# Reading a minibinder's interface with pectinesterase

A tryptophan on a beta strand is the landmark of this site on a rosid pectinesterase, with phenylalanines and arginines nearby. What does such a surface ask of a 65-residue minibinder?

Target sequence: MTTAVGDGFIAQDIWFQNTAGPQKHQAVALRVGADQSVINRCRIDAYQDTLYAHSLRQFYRDCYITGTVDFIFGNAAVVFQNCRIVARKPMSGQNNMITAQGREDPNQNTATSIQNCNVIASSDLGPVKGSVKTFLGRPWKEYSRTVFMQSNLGDHIDPAGWSPWKEIKA

Starting binder: MKLSIGNLVIDIAALDYIKNGDSIRFRYYDQDGDDDELVEVVIERADDGYIRIATRPVDDDDDDN

The two are predicted to dock like this:
């Protein structure tokens, strides 16, 4: 796992990759908990839990992000702009979840915002998209907040949009 | 501005010194689970100019003959 350290962190033109499988509980390619972080023109590539946008303010621009289960997760105030967000073929018995947003306090000013992005299937997912479900995300915590706007959603995205999940009563 | 990679902490600006054909390779034990896992890290400049930071678990039967 590679972790960004220090507020005002800036990464450009770096390819963060993690090939550890799900048997290691967490296969994070990049973890960011640094305030006012900017990730520009980077590739962030793994299977499960690819990008841990853990906390604080973050901005991702022109990035290539791939994964399978919960592959953009955390509780940052985060914006993804002009990114390619690519679902891969998961392990047998899994469904893909692009996001898992972790806001659990209604007073937190956090959300995952995905703006003007291309949400697409990788070449290994395309042939099996009829049998493997891919969802925009699932609410990780009670006050989860995720918004897709001005984005192209590929036909691999399940018509339900979001994963079936036990409704949290307010 | 730093990156923490296993037990290595580097200044992100140091990555600019890695030239095409050069690589940095090291291993560390990941102690986050119940069992220690040996993890290999490769830091190298890819052909398109990107710096690739790749981590993978090391299998016991990797190329050891």
């Amino acid at each position: 796992m590679t972790t960004a350290v220090g507020d005002g962190f800036i990464a450009q033109d770096i390819w963060f990759q993690n090939t550890a499988g799900p048997q290691k509980h967490q296969a994070v390619a990049l973890r960011v908990g640094a305030d006012q972080s900017v990730i520009n023109r980077c590739r962030i590539d793994a299977y499960q839990d690819t990008l841990y946008a853990h906390s604080l303010r973050q901005f991702y621009r022109d990035c290539y992000i791939t994964g399978t289960v919960d592959f953009i997760f955390g509780n940052a105030a985060v914006v993804f702009q002009n990114c390619r967000i690519v679902a891969r073929k998961p392990m047998s018995g899994q469904n893909n979840m692009i996001t898992a947003q972790g806001r659990e306090d209604p007073n937190q000013n956090t959300a995952t915002s995905i703006q003007n992005c291309n949400v697409i299937a990788s070449s290994d997912l395309g042939p099996v998209k009829g049998s493997v479900k891919t969802f925009l995300g699932r609410p990780w915590k009670e006050y989860s907040r995720t918004v897709f706007m001005q984005s192209n959603l590929g036909d691999h995205i399940d018509p339900a949009g979001w994963s079936p999940w036990k409704e949290i009563k307010a | 501005m730093k990156l923490s990679i296993g037990n290595l902490v580097i200044d992100i600006a140091a990555l600019d010194y890695i030239k095409n054909g050069d690589s940095i390779r090291f291993r560390y034990y990941d102690q986050d689970g119940d069992d220690d896992e040996l993890v290999e890290v490769v830091i190298e400049r890819a052909d398109d100019g990107y710096i690739r930071i790749a981590t993978r678990p090391v299998d016991d039967d990797d190329d050891d003959n």

Every structure and change in binding described here is computed, and none is measured.

At the start, the binder's first strand pairs with the backbone of target Thr3 and Val5, and its fifth with target Trp15, Gln17 and Thr19. Binder Leu3, Ile12 and Ile53 cover a hydrophobic patch that includes target Phe9, Ile14 and Phe16. Each step modifies the running best, and its changes carry forward only if it ranks higher.

## Step 1: Leu3Ser + Asp48Tyr + Ile51Phe + Thr55Asn

What happens when both strands and a loop change together?

Prediction: The variant ranks far lower. It cannot be placed reliably, so its contacts are unknown. Serine would plausibly give up Leu3's packing against target Phe9 and Phe16, and tyrosine cannot reproduce Asp48's salt bridge to target Arg43.

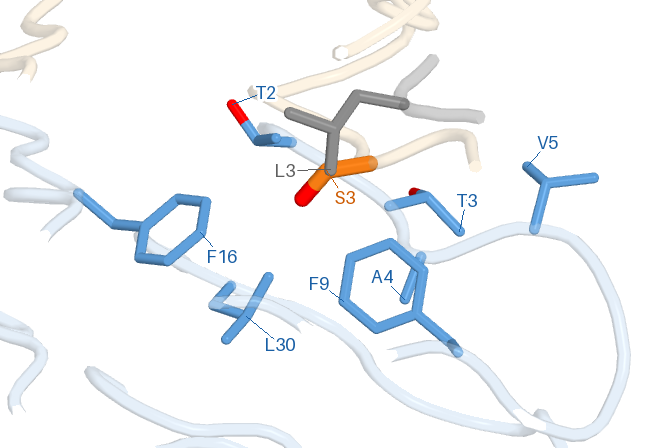
Leu3Ser laid onto the earlier pose near target Phe9 and Phe16, with the old side chain gray, the new one orange and target residues blue. Dashes in these pictures mark polar contacts in a single prediction; some don't hold up in repeat predictions, and the text doesn't count them.

## Step 2: Leu3Ile + Ile12Pro + Ala14Asp + Ile24Leu

How do two isomer swaps fare alongside proline and aspartate in the binder's helix?

Prediction: Computed binding goes down. Binder residue 3 loses target Phe16, and residue 12 loses target Phe9, Ala11 and Ile14. Proline may also distort the helix. Binder positions 14 and 24 have no lasting target contact before or after.

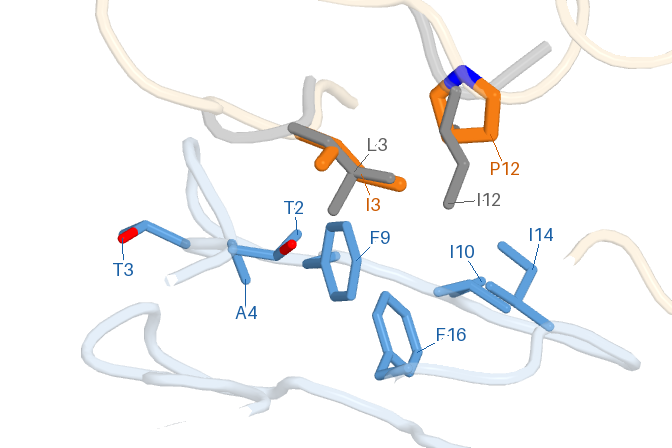
Leu3Ile and Ile12Pro near target Phe9, Ile14 and Phe16.

## Step 3: Thr55Glu

What does a longer, acidic side chain do on the fifth strand?

Prediction: It outperforms threonine in silico, giving a new running best. Glu55 retains backbone pairing with target Gln17 and Thr19, trades a hydrogen bond to target Asn18 for packing, and hydrogen-bonds to the backbone of target Met1. Binder Gly6 now pairs with that methionine too, suggesting that securing the target's first residue helps.

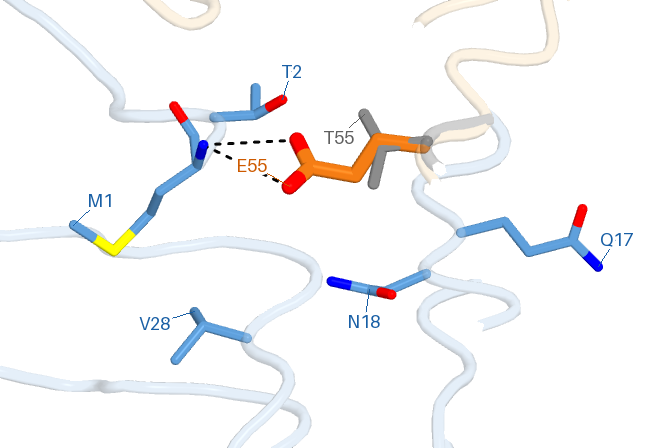
Thr55Glu with target Met1, Gln17 and Asn18.

## Step 4: Met1Trp

Suppose the binder begins with tryptophan: what follows?

Prediction: Computed binding drops sharply. The original methionine rests against target Phe9 and Ile10, whereas the variant has no dependable placement. A large, rigid ring may not fit where a flexible chain does.

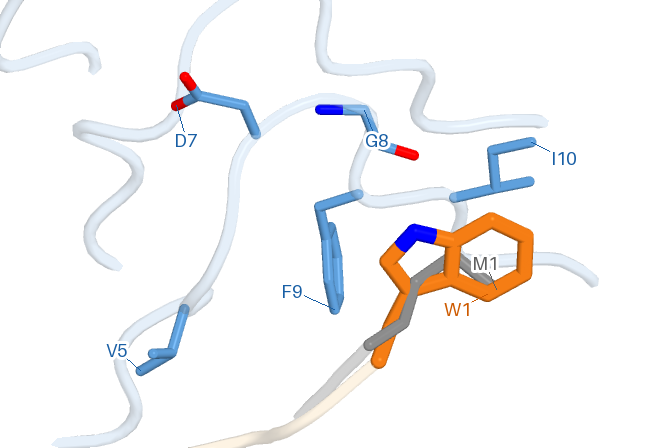
Met1Trp beside target Gly8, Phe9 and Ile10.

## Step 5: Leu15Met + Tyr50Trp + Ala54Tyr + Glu55Gln

What comes of one helix change and three on the fifth strand?

Prediction: The set underperforms badly in silico. Trp50 still packs but lacks tyrosine's hydrogen bond to the backbone of target Arg41, and binder residues 55 and 6 lose their bonds to target Met1. Binder Met15 makes no stable contact, while Tyr54 adds one with target Thr19. The lost bonds may outweigh the added packing.

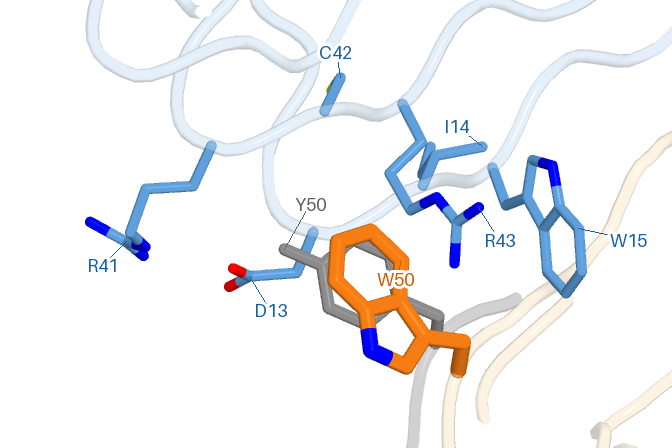
Tyr50Trp among target Trp15, Arg41 and Arg43.

## Step 6: Lys2Tyr

Does an aromatic ring on the first strand matter?

Prediction: The rank is about the same, so lysine stays. Tyrosine adds packing against target Val5 and keeps the backbone pairing there, which needs no particular side chain.

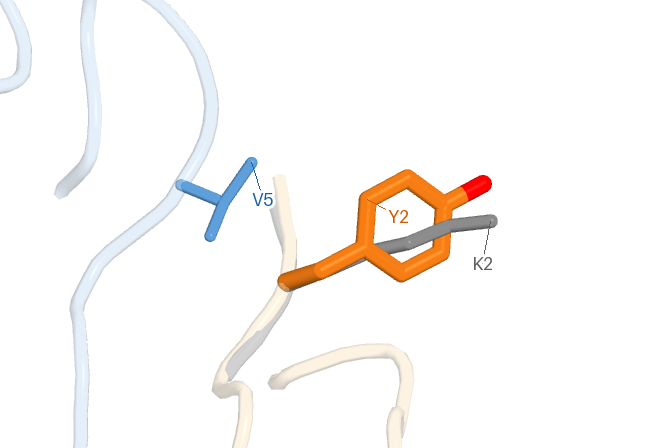
Lys2Tyr next to target Val5.

## Step 7: Met1Lys + Lys2Leu + Tyr50Gln + Ile53Gln

What if the first two residues change while the fifth strand takes two glutamines?

Prediction: This is predicted to be very damaging, and no trustworthy complex emerges. Binder Tyr50 and Ile53 both lie against target Ile14 in the running best, and polar glutamines probably cover it poorly, though the other changes may contribute.

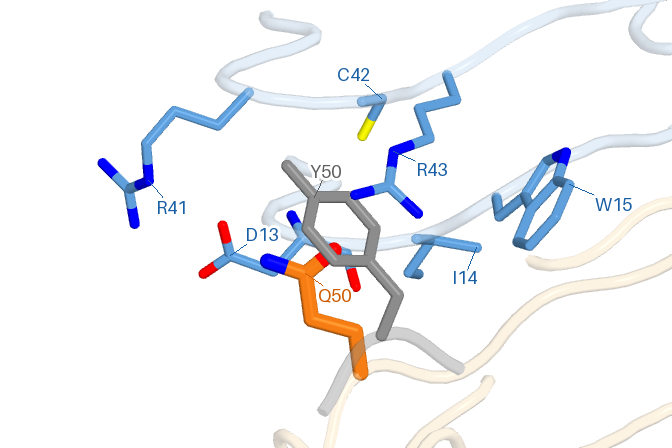
Tyr50Gln laid onto the earlier pose near target Ile14, Trp15 and Arg41.

## Step 8: Met1Gln

How does glutamine compare with methionine at the binder's tip?

Prediction: It is tolerated in silico, with essentially unchanged rank, and is not kept. Gln1 still touches target Phe9 and exchanges packing on target Ile10 for hydrogen bonds to the backbone of Gly8 and Ile10, apparently an even trade.

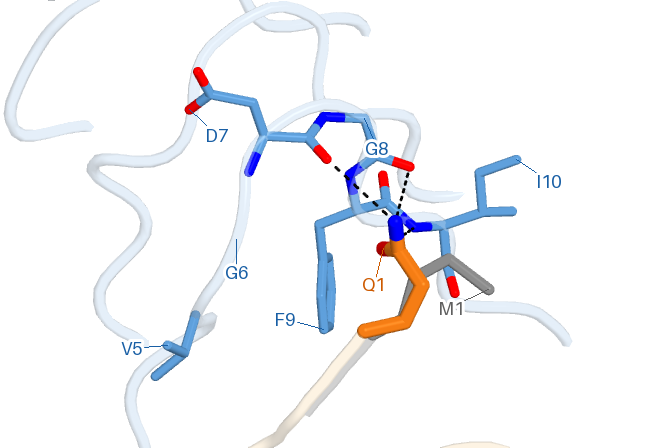
Met1Gln with target Gly8, Phe9 and Ile10.

## Step 9: Met1Gln + Lys2Tyr + Ala46Met + Asp62Glu

What happens when two familiar changes join two new ones?

Prediction: The combination ranks higher, and all four enter the running best. Gln1 again bonds to the backbone of target Gly8 and Ile10, and Tyr2 leans on target Val5. On the fourth strand, Met46 meets target Trp15 as alanine does, but offers more hydrophobic surface. Binder loop residue 62 remains without lasting contact. The first two changes are neutral alone and the others are not tested separately, so no single one earns the credit.

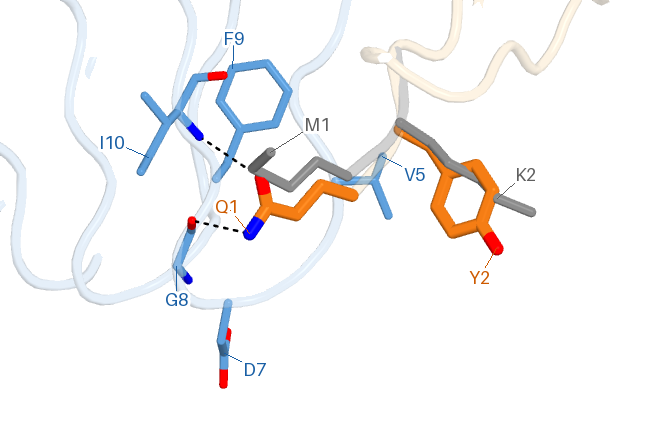
Met1Gln and Lys2Tyr near target Val5, Gly8, Phe9 and Ile10.

## Step 10: Ser4Arg

What does a long, positive side chain do on the first strand?

Prediction: Computed binding holds steady, and serine stays. Both residues meet target Thr3 through the backbone alone, which probably explains the indifference.

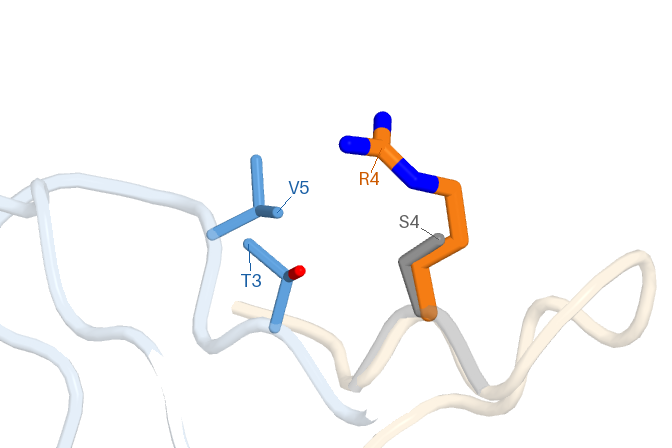
Ser4Arg beside target Thr3 and Val5.

## Step 11: Gln1Tyr

How does tyrosine fare at the binder's tip?

Prediction: It ranks lower. The ring spreads across target Gly6, Gly8, Phe9 and Ile10 but forfeits glutamine's hydrogen bonds. Together with the tryptophan result, this suggests that the target loop prefers a slender, flexible partner.

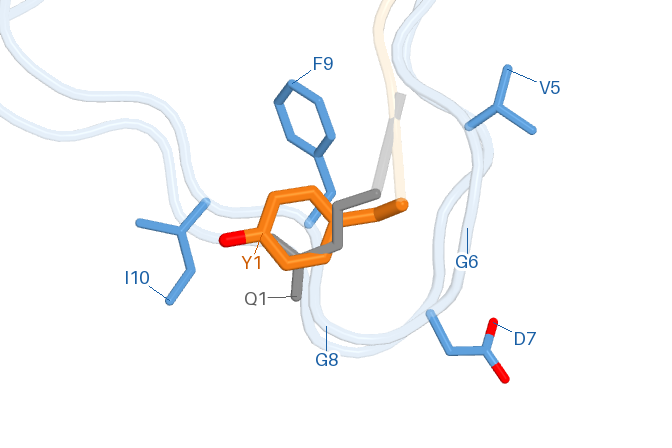
Gln1Tyr with target Gly6, Gly8, Phe9 and Ile10.

## Step 12: Leu3Phe + Ile12Arg + Ile51Met + Arg52Gly

What if the helix gains a charge while both pairing strands change?

Prediction: The design falls far below the running best, with its position on the target uncertain. Arg12 would bring charge to target Phe9 and Ile14, and Gly52 removes a side chain that contacts target Trp15 and Gln17. Either could hurt, but neither is isolated.

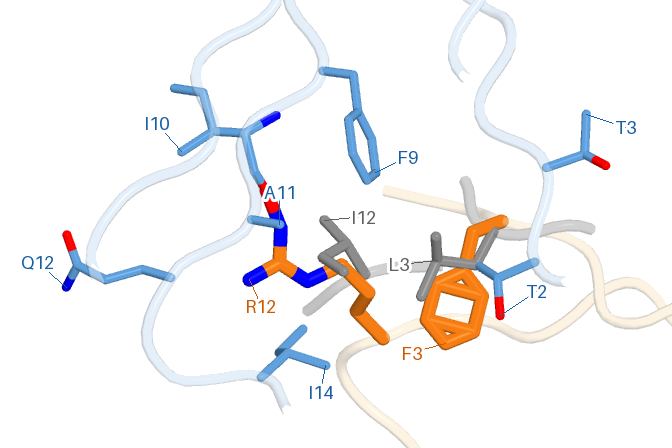
Leu3Phe and Ile12Arg near target Phe9 and Ile14.

## Step 13: Asp59Thr

Does removing a charge from the binder's acidic tail register?

Prediction: The rank hardly moves, and aspartate remains. Neither residue has a persistent contact with the target.

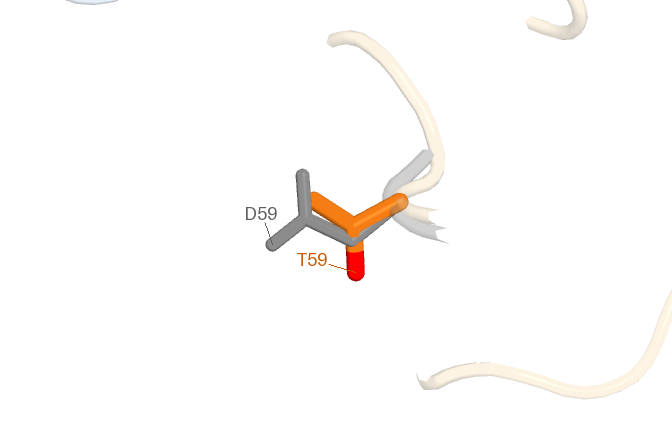
Asp59Thr, with no target residue near enough to draw.

## Step 14: Glu37Tyr

What about exchanging an acid for a ring on the fourth strand?

Prediction: The change is predicted to be tolerated, without gain, and is left behind. Glu37 only grazes target Lys24, and tyrosine finds no regular partner, so little seems to be at stake.

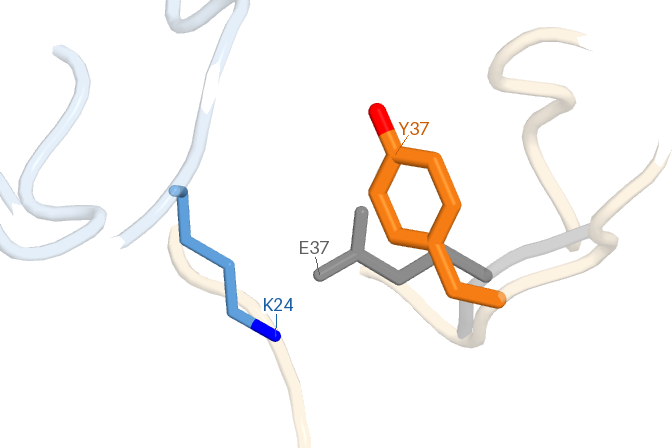
Glu37Tyr near target Lys24.

## Step 15: Leu3Tyr + Gly6Met + Ile12Met + Tyr50Gln

How does the binder respond to three changes near its start and one on the fifth strand?

Prediction: Computed binding goes down steeply, leaving no credible arrangement to inspect. In the running best, binder Leu3 and Ile12 cover target Phe9, Gly6 pairs with target Met1, and Tyr50 bonds to target Arg41. Disturbing them together may undo several supports at once.

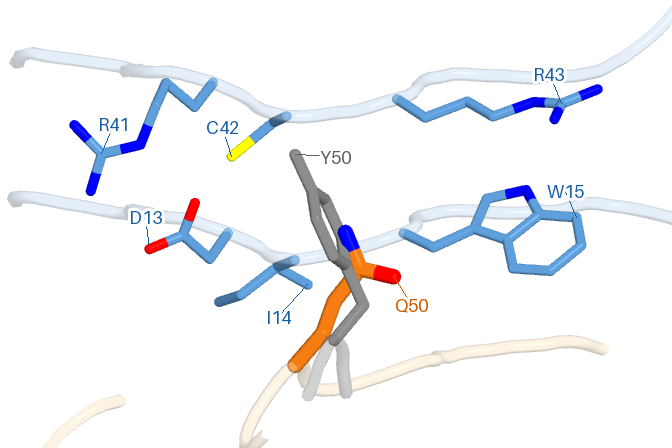
Tyr50Gln with target Asp13, Ile14, Arg41 and Arg43.

## Step 16: Leu15Gln + Asp48Ile + Ile51Leu + Arg52Ala

What if two charged residues turn nonpolar, alongside a helix glutamine and an isomer swap?

Prediction: The variant underperforms by a wide margin in silico. Its placement is unresolved, but Ile48 cannot form the salt bridge to target Arg43, nor Ala52 the side-chain hydrogen bond to target Gln17. These seem likelier causes than the changes at binder Leu15, which merely brushes target Ile14, and Ile51, which pairs through its backbone.

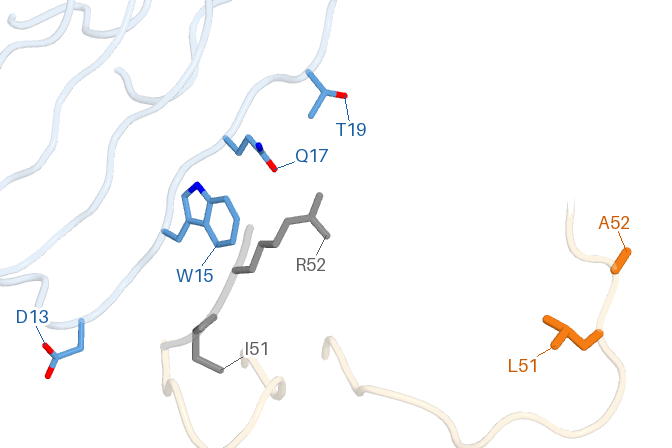
Ile51Leu and Arg52Ala laid onto the earlier pose near target Asp13, Trp15 and Gln17.

## Step 17: Tyr2Lys + Ile5Phe + Ile12Pro + Glu55Ser

What follows from two first-strand changes, a helix proline and a fifth-strand serine?

Prediction: This set ranks lower. Binder Lys2 and Phe5 preserve contact with target Val5 and Thr2, respectively. However, Pro12 leaves target Ile14 and only skims Phe9, binder Leu3 loses target Phe16, and neither Ser55 nor Gly6 bonds to target Met1. These losses echo steps 2 and 5 and may share the blame.

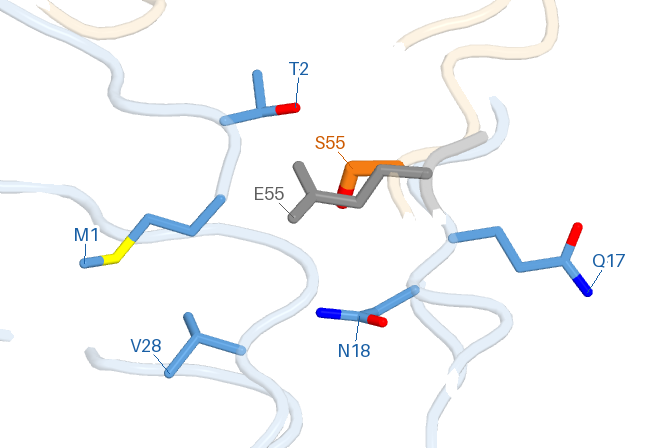
Glu55Ser with target Met1, Gln17 and Asn18.

## The overall best: Met1Gln + Lys2Tyr + Ala46Met + Thr55Glu + Asp62Glu

The design from step 9, which inherits the change from step 3, ranks far higher than the start, and its interface is predicted with confidence.

Final binder: QYLSIGNLVIDIAALDYIKNGDSIRFRYYDQDGDDDELVEVVIERMDDGYIRIAERPVDDDEDDN

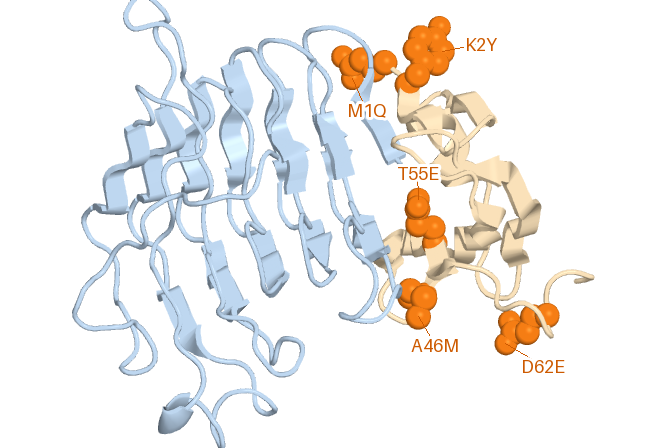
The whole final complex, with the target pale blue, the binder pale orange and side chains that differ from the start as orange spheres.

## What does this target want from a binder?

The predictions favor two binder strands paired with the target's backbone, one along target Met1 to Val5 and the other along Asp13 to Thr19. Aliphatic side chains at binder positions 3, 12 and 53 cover target Phe9, Ile14 and Phe16. Glutamate at binder position 55, long enough to reach target Met1, is the only change predicted to be advantageous on its own.

Around target Trp15, the favored design places binder Met46 and Arg52 against the ring, while Tyr50 bonds to the backbone of target Arg41 and Asp48 pairs with target Arg43. Binder position 1 suits flexible glutamine or methionine, and positions 2, 4, 37 and 59 tolerate the single changes tried.

The predictions argue directly against bulky aromatics at binder position 1. With less certainty, because the changes come in groups, they also disfavor proline in the helix, polar residues over the hydrophobic patch, and replacing binder Asp48, Tyr50 or Arg52.